Q: The target is holo-[acyl-carrier-protein] synthase, with this sequence: MIHGVGIDIVDVKRIEQATGRWGERFLKKVFTDAEISYCYTRFAPYNSLAVRFAGKEAFVKAFQTGEAISLRDIEILVDGKTGKPAVILHGATKQAFKSNIKKGIIHVSLSHDGGSAIASVIIEDNQ

The starting minibinder is: MSRAERRRQLAELVALARRVQANPGIPRAERRRLHRYILDRFDRVFNAGPMDDAASKAGEVIIRFVIYDKGGQ

The predicted pose of the binder on its target:
């Protein structure tokens, strides 16, 4: 069963501007240390940051909790085995997910082109 | 500035950003002026003290405002 679907689009330049404006105060508020480290290994780090920002917001939309969720709780990293992005939940968001969804599977897809970053999230509940 | 004054200014800026976000009818020129005002004030107030609870909460709102509000063009 599909619990929810979320999609989000972000202007990469706005992520770059927020990073330039607030530095680590912005980055550490939104991204895990692992996400920051990974993205800054890329030739175009702001594309990588922007797709993850969109992915986190898409997850929030798909989850449909109505409560404030820390975006840092929603970690999106490349799975070393599949080479594909995967969502890892932490903190209060992880606990809320477990409480609302018995056998949850989170699917994420990330893309960027022409200065835009887009992400989609599908949450399954296979109870 | 004092912690109490900083908290008050952060709350004021959050309220203004939310009003702008909730009102698609604001004329484009006015939306640009409000966007610029909110960002410039937030920069000063946000950086004037530590990442305490008030700054963290205000940051959630203002970061999304900057990322998604059209008046930032």
């Amino acid at each position: 069963m599909i619990h929810g679907v979320g999609i989000d689009i972000v202007d990469v330049k706005r992520i770059e501007q927020a990073t330039g404006r607030w530095g680590e105060r912005f980055l550490k508020k939104v991204f895990t240390d692992a996400e920051i480290s990974y993205c800054y290994t890329r030739f175009a780090p702001y594309n990588s940051l922007a797709v993850r920002f969109a992915g986190k917001e898409a997850f929030v939309k798909a989850f449909q909790t109505g409560e404030a969720i820390s975006l840092r709780d929603i970690e999106i990293l490349v799975d070393g085995k599949t080479g594909k992005p995967a969502v890892i939940l932490h903190g209060a968001t992880k606990q809320a997910f477990k409480s609302n969804i018995k056998k949850g599977i989170i699917h994420v897809s990330l893309s960027h082109d022409g200065g835009s970053a887009i992400a989609s999230v599908i949450i399954e509940d296979n109870q | 500035m004092s912690r109490a004054e900083r908290r008050r200014q952060l709350a004021e800026l959050v309220a203004l950003a939310r009003r702008v976000q909730a009102n698609p009818g604001i004329p484009r020129a006015e939306r640009r002026r409000l966007h610029r005002y909110i960002l410039d004030r937030f920069d000063r107030v946000f950086n004037a003290g530590p990442m305490d609870d008030a700054a963290s909460k205000a940051g959630e709102v203002i970061i999304r405002f900057v990322i998604y509000d059209k008046g930032g063009q």

All structures and outcomes here are computed predictions, untested by experiment.

What does A54D do to the binder?

A: Predicted affinity decreases sharply, so the starting design remains the baseline. The binder's Ala54, in helix 3, has no steady contact with the target, yet with aspartate there the complex cannot be modelled reliably. The contacts don't explain this loss.

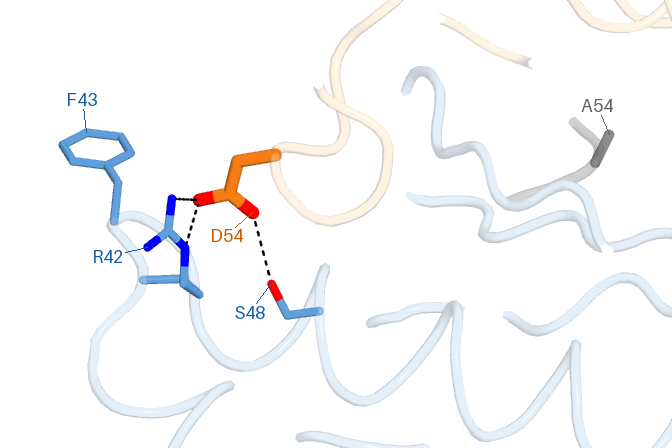
A54D, with the old binder laid onto the new pose, showing the old side chain in gray, the new one in orange, and target Arg42, Phe43 and Ser48 in blue. The close-ups each come from a single predicted structure, whose polar contacts are dashed; a bond that most other predictions lack is treated as absent in the text.

Q: How about F46N, in helix 2?

A: This design ranks far lower and is dropped. The binder's Phe46 rests against target Trp22 and Arg25, with a backbone hydrogen bond to the latter. Asparagine leaves no convincing pose, perhaps because a small neutral amide cannot replace the ring's broad surface.

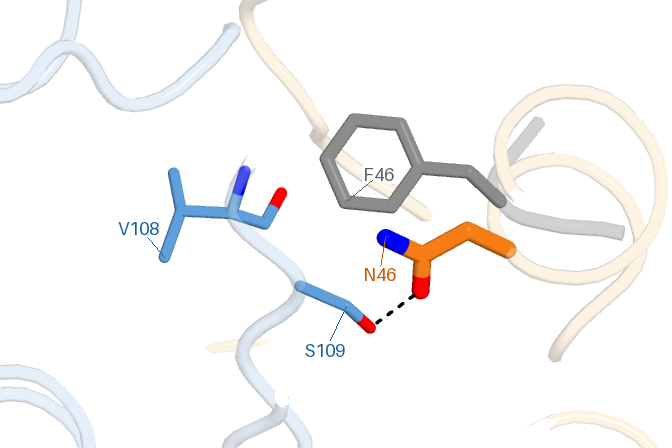
F46N, with the old binder overlaid on the new pose, near target Val108 and Ser109.

Q: And D69E, in the loop after helix 3?

A: It is predicted to be neutral, and the baseline stands. Aspartate and glutamate both make a backbone hydrogen bond with target Arg14, and both carry a negative charge, so the extra length seems unimportant.

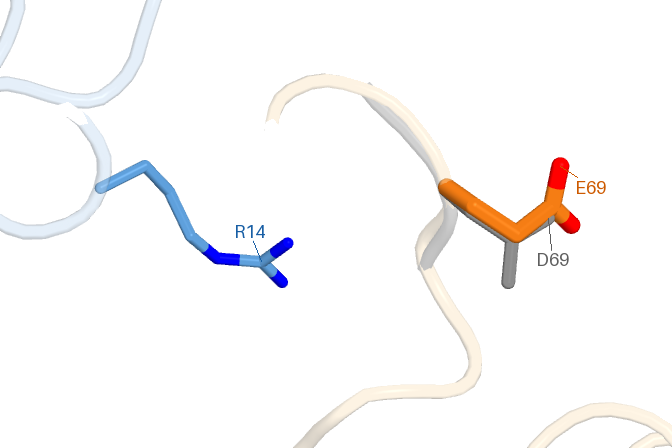
D69E beside target Arg14.

Q: What happens with I67Q?

A: The swap is predicted to be very damaging, so Ile67 stays. From helix 3 it nestles against target Val10, Arg14, Ile15 and Phe53, whereas the glutamine design cannot be placed with confidence. This largely hydrophobic patch probably offers a polar amide little in return for shedding its water.

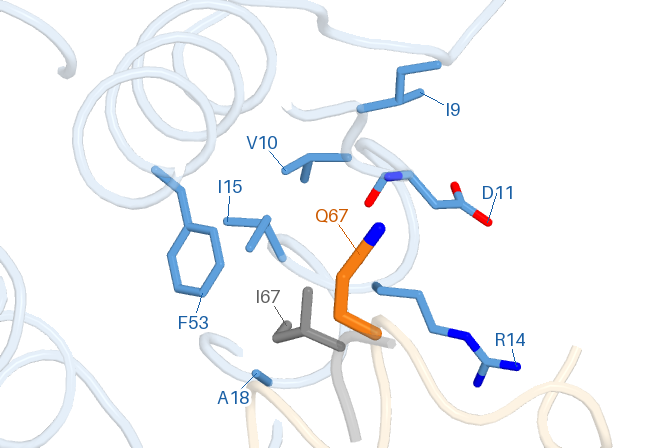
I67Q among target residues including Val10, Arg14, Ile15 and Phe53.

Q: Where does N47D rank?

A: About level with the baseline, so it is not kept. Asn47, in binder helix 2, only grazes target Arg25, while aspartate forms a salt bridge with it. Other contacts come and go, and losses such as binder Phe42's packing on target Trp22 may offset the new bridge.

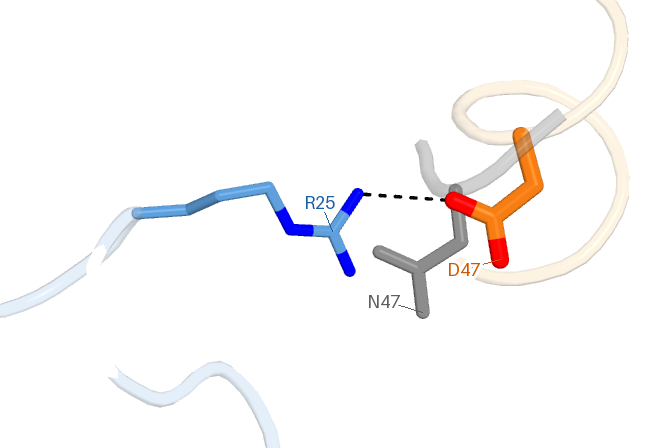
N47D next to target Arg25.

Q: What about D69L?

A: Predicted affinity decreases, and the binder keeps Asp69. Its backbone hydrogen bond with target Arg14 gives way to an uncertain pose. Since glutamate is tolerated and leucine is not, this loop position may prefer a polar or negative side chain.

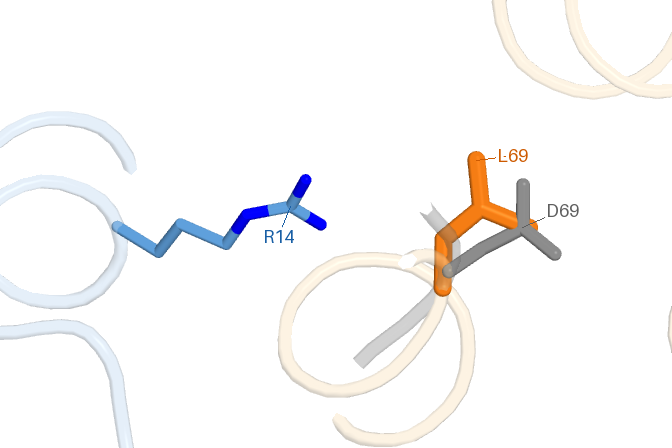
D69L with target Arg14.

Q: How does V66A fare, in helix 3?

A: It ranks higher and becomes the baseline. Like valine, alanine touches target Trp22 and makes a backbone hydrogen bond with target Arg14. Elsewhere, binder Ser56 gains a backbone hydrogen bond with target Lys29. With the local contacts unchanged, one plausible reason is that alanine suits a helix better than beta-branched valine.

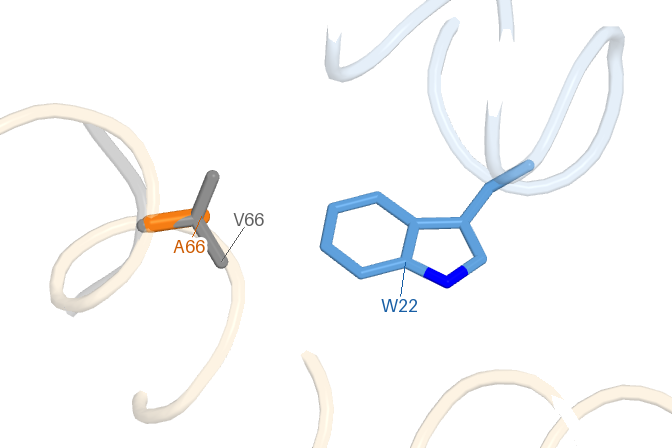
V66A against target Trp22.

Q: What does N47Y do on that baseline?

A: Predicted affinity hardly moves, so Asn47 remains. The asparagine only brushes target Arg21, Trp22 and Arg25. Tyrosine lies against the last two and hydrogen-bonds to the backbone of Trp22, which shows that added contacts need not improve a design.

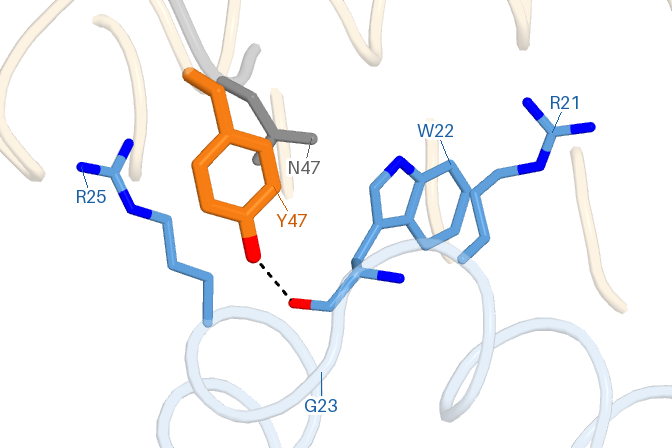
N47Y near target Arg21, Trp22, Gly23 and Arg25.

Q: And L39F, also in helix 2?

A: This swap is predicted to be deleterious and is set aside. Either side chain meets target Arg21 and Trp22, but the bulkier ring may shift how the binder sits. Despite some new contacts, binder Phe46 loses target Trp22, and binder Gly49 and Met51 lose target Arg25.

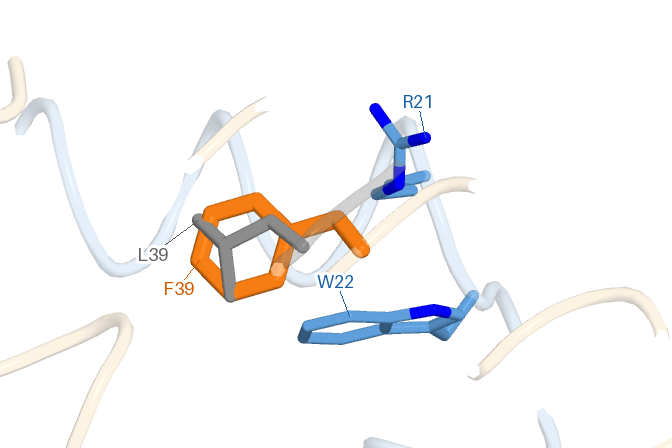
L39F beside target Arg21 and Trp22.

Q: What comes of G49E, in the loop between helices 2 and 3?

A: The design ranks about the same, leaving the baseline as it is. Binder Gly49 has a backbone hydrogen bond with target Arg25, while glutamate makes no lasting contact. That bond appears dispensable, though new packing, such as binder Phe46 on target Phe26, may compensate.

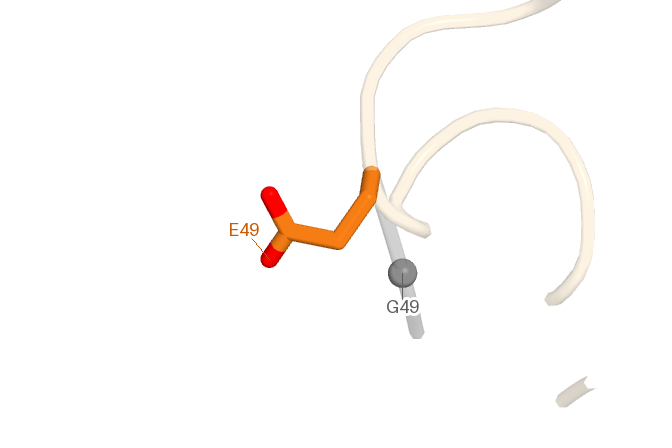
G49E, with no target residue close enough to be drawn.

Q: What is the prediction for F46D?

A: It is predicted to be tolerated, with no gain, so Phe46 stays. The ring's contacts with target Trp22 and Arg25 are exchanged for a salt bridge to Arg25. Similarly sized asparagine ranks far lower, albeit on the earlier baseline, which suggests that the charge makes up for the missing ring.

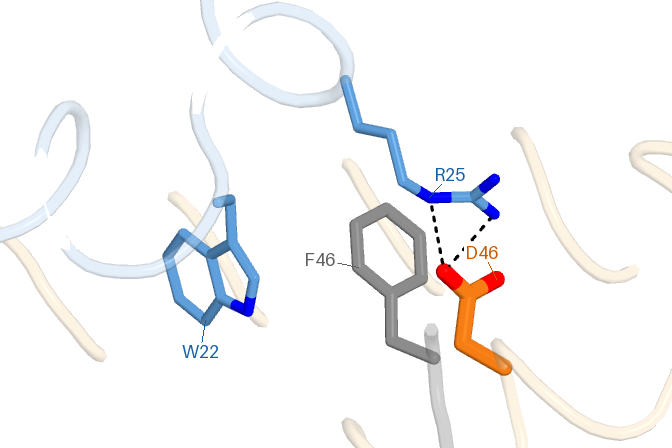
F46D with target Trp22 and Arg25.

Q: How about A66M?

A: Predicted affinity increases, and this design is the new baseline. Methionine keeps alanine's backbone hydrogen bond with target Arg14 and its contact with Trp22, and also reaches target Gln17, Ala18 and Arg21. Binder Ile62 now meets that tryptophan too, although binder Asp69 loses its bond with target Arg14. Long and unbranched, methionine probably covers more of the target helix while avoiding valine's awkward fit in the binder's own.

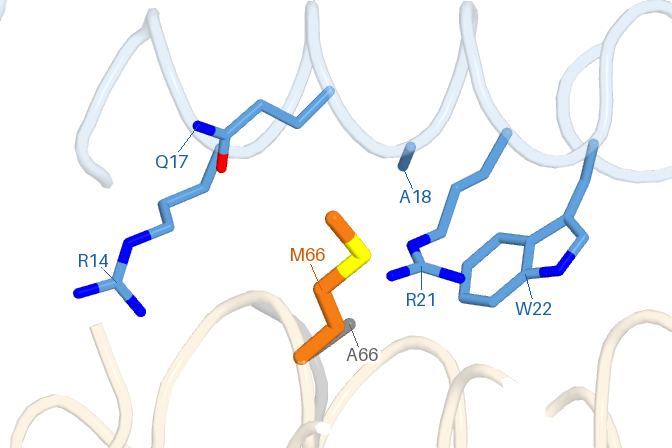
A66M among target Arg14, Gln17, Ala18, Arg21 and Trp22.

Q: What does K70W do, in the loop after helix 3?

A: It ranks far lower and is discarded. Binder Lys70 only skims target Asp11 and Arg14. Tryptophan leans on that arginine, but binder Met66 loses its backbone hydrogen bond there, and binder Met51 loses target Arg25. The large ring may disturb a better arrangement.

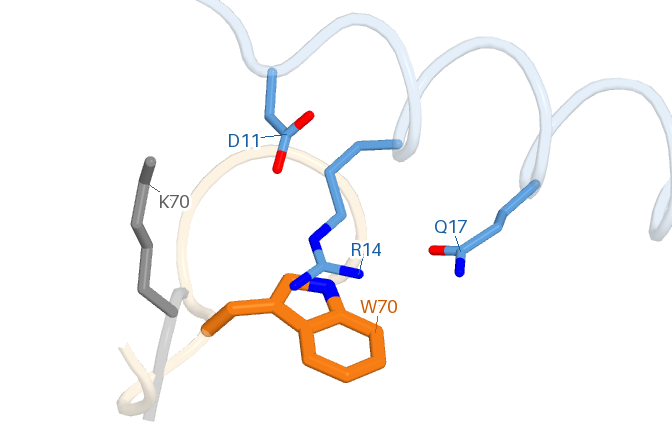
K70W near target Asp11, Arg14 and Gln17.

Q: And F42G, in helix 2?

A: A large decrease in predicted affinity follows, so the binder keeps Phe42. Its ring sits against target Trp22, which glycine cannot reach, and binder Leu39 loses that tryptophan as well. Glycine probably both leaves a gap and loosens the helix.

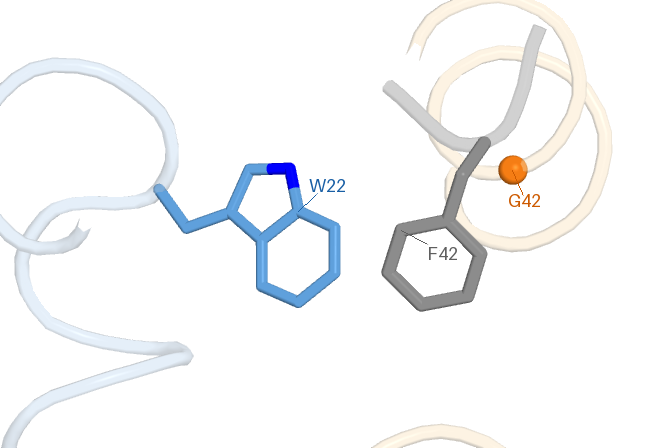
F42G beside target Trp22.

Q: What happens with Y68A, in helix 3?

A: It is predicted to be strongly deleterious and is not carried forward. Binder Tyr68 hydrogen-bonds to target Asp8 and lies across Asp8, Val10, Phe53 and Glu57, while alanine scarcely reaches Glu57. A ring with a polar tip seems well matched to this mix of hydrophobic and acidic residues.

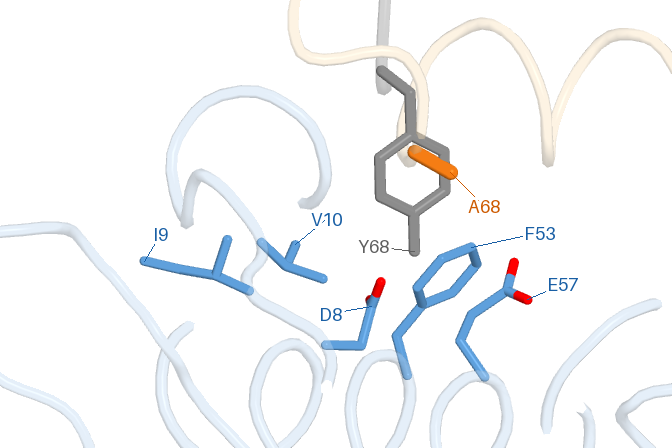
Y68A with target Asp8, Ile9, Val10, Phe53 and Glu57.

Q: How does R64M compare?

A: It ranks lower, and the baseline holds. Arg64, in binder helix 3, both touches target Glu57 and forms a salt bridge with it. Methionine keeps the packing and adds target Phe53, but that apparently does not repay the lost charge pairing.

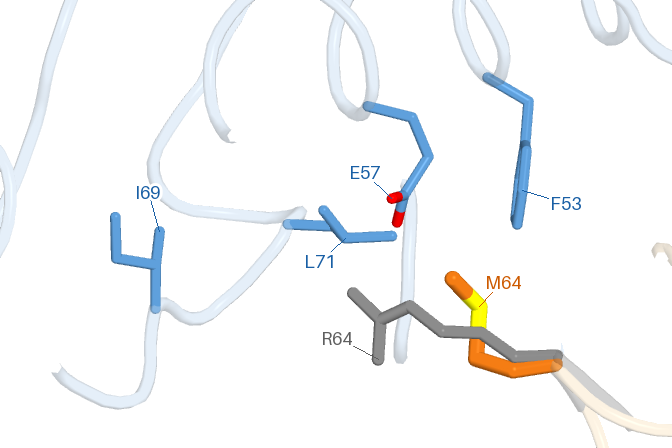
R64M near target Phe53, Glu57, Ile69 and Leu71.

Q: What about G59F, in the same helix?

A: The swap is predicted to be highly advantageous and joins the baseline. Binder Gly59 hardly meets target Lys29, whereas phenylalanine settles against target Trp22, Arg25, Phe26 and Lys29. The ring probably fills a space lined by aromatic rings and the nonpolar stems of basic side chains, and replacing glycine may also steady the helix. Nearby, binder Asn47 gains a hydrogen bond to target Arg25, while binder Phe46 gives up target Trp22.

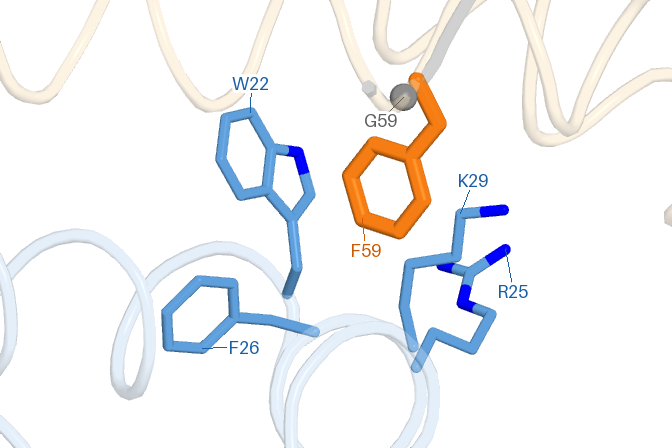
G59F among target Trp22, Arg25, Phe26 and Lys29.

Q: And F59W?

A: Predicted affinity is essentially unchanged, so Phe59 stays. Tryptophan meets the same target residues, and a new salt bridge from binder Lys70 to target Asp11 brings no clear benefit. Either aromatic ring seems to serve.

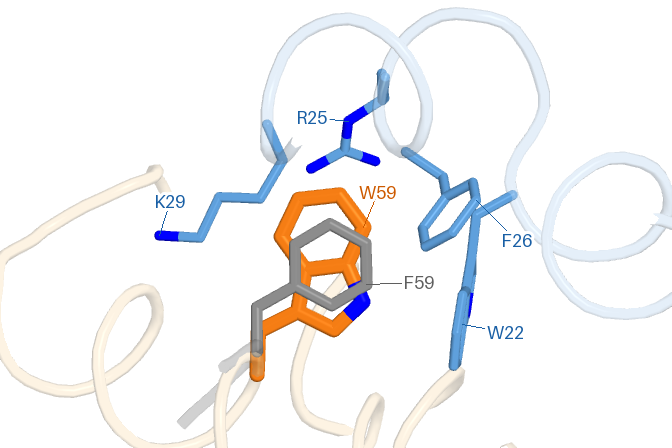
F59W with target Trp22, Arg25, Phe26 and Lys29.

Q: Which design is best overall?

A: The one carrying G59F and V66M, the latter reached by way of alanine. It ranks far higher than the start, and its interface is confidently predicted. Its sequence is: MSRAERRRQLAELVALARRVQANPGIPRAERRRLHRYILDRFDRVFNAGPMDDAASKAFEVIIRFMIYDKGGQ

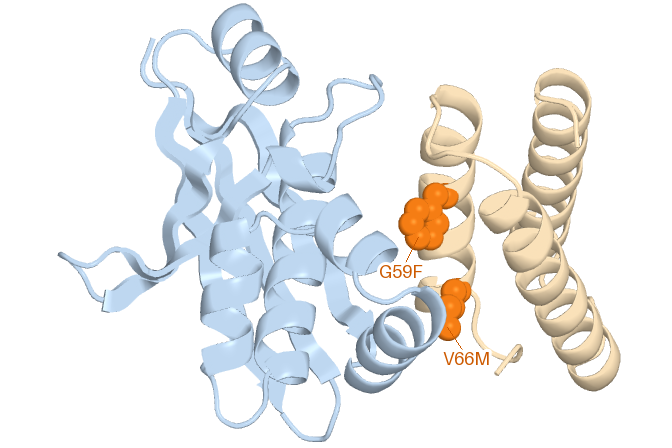
The whole final complex, with the target pale blue, the binder pale orange, and the side chains changed by G59F and V66M as orange spheres.

Q: What does this target want from a binder?

A: The predictions favor hydrophobic cover around target Trp22, Phe26 and Phe53, supplied mainly by binder helix 3. That means an aromatic ring at 59, a long unbranched side chain such as methionine at 66, a nonpolar one at 67 alongside Ile62 and Ile63, and tyrosine at 68 to reach target Asp8. From binder helix 2, Leu39 and Phe42 complete the packing around the target's tryptophan.

Complementary charges border this patch in the model. Binder Arg64 pairs with target Glu57, and position 46 can meet target Arg25 with either phenylalanine or aspartate. Binder Asp40 and Asp43 pair with target Arg21, and binder Glu60 with target Lys29, though no swap tests these. Binder positions 47 and 49 accept the changes tried, and 69 takes either acidic residue.

The predictions disfavor stripping the binder's rings at 42 or 68, placing a neutral amide at 46 or 67, and trading the charge at 64 or 69 for a hydrophobic side chain. They also count against aspartate at 54, and against bulky rings at 39 or 70, which touch the target but cost contacts elsewhere.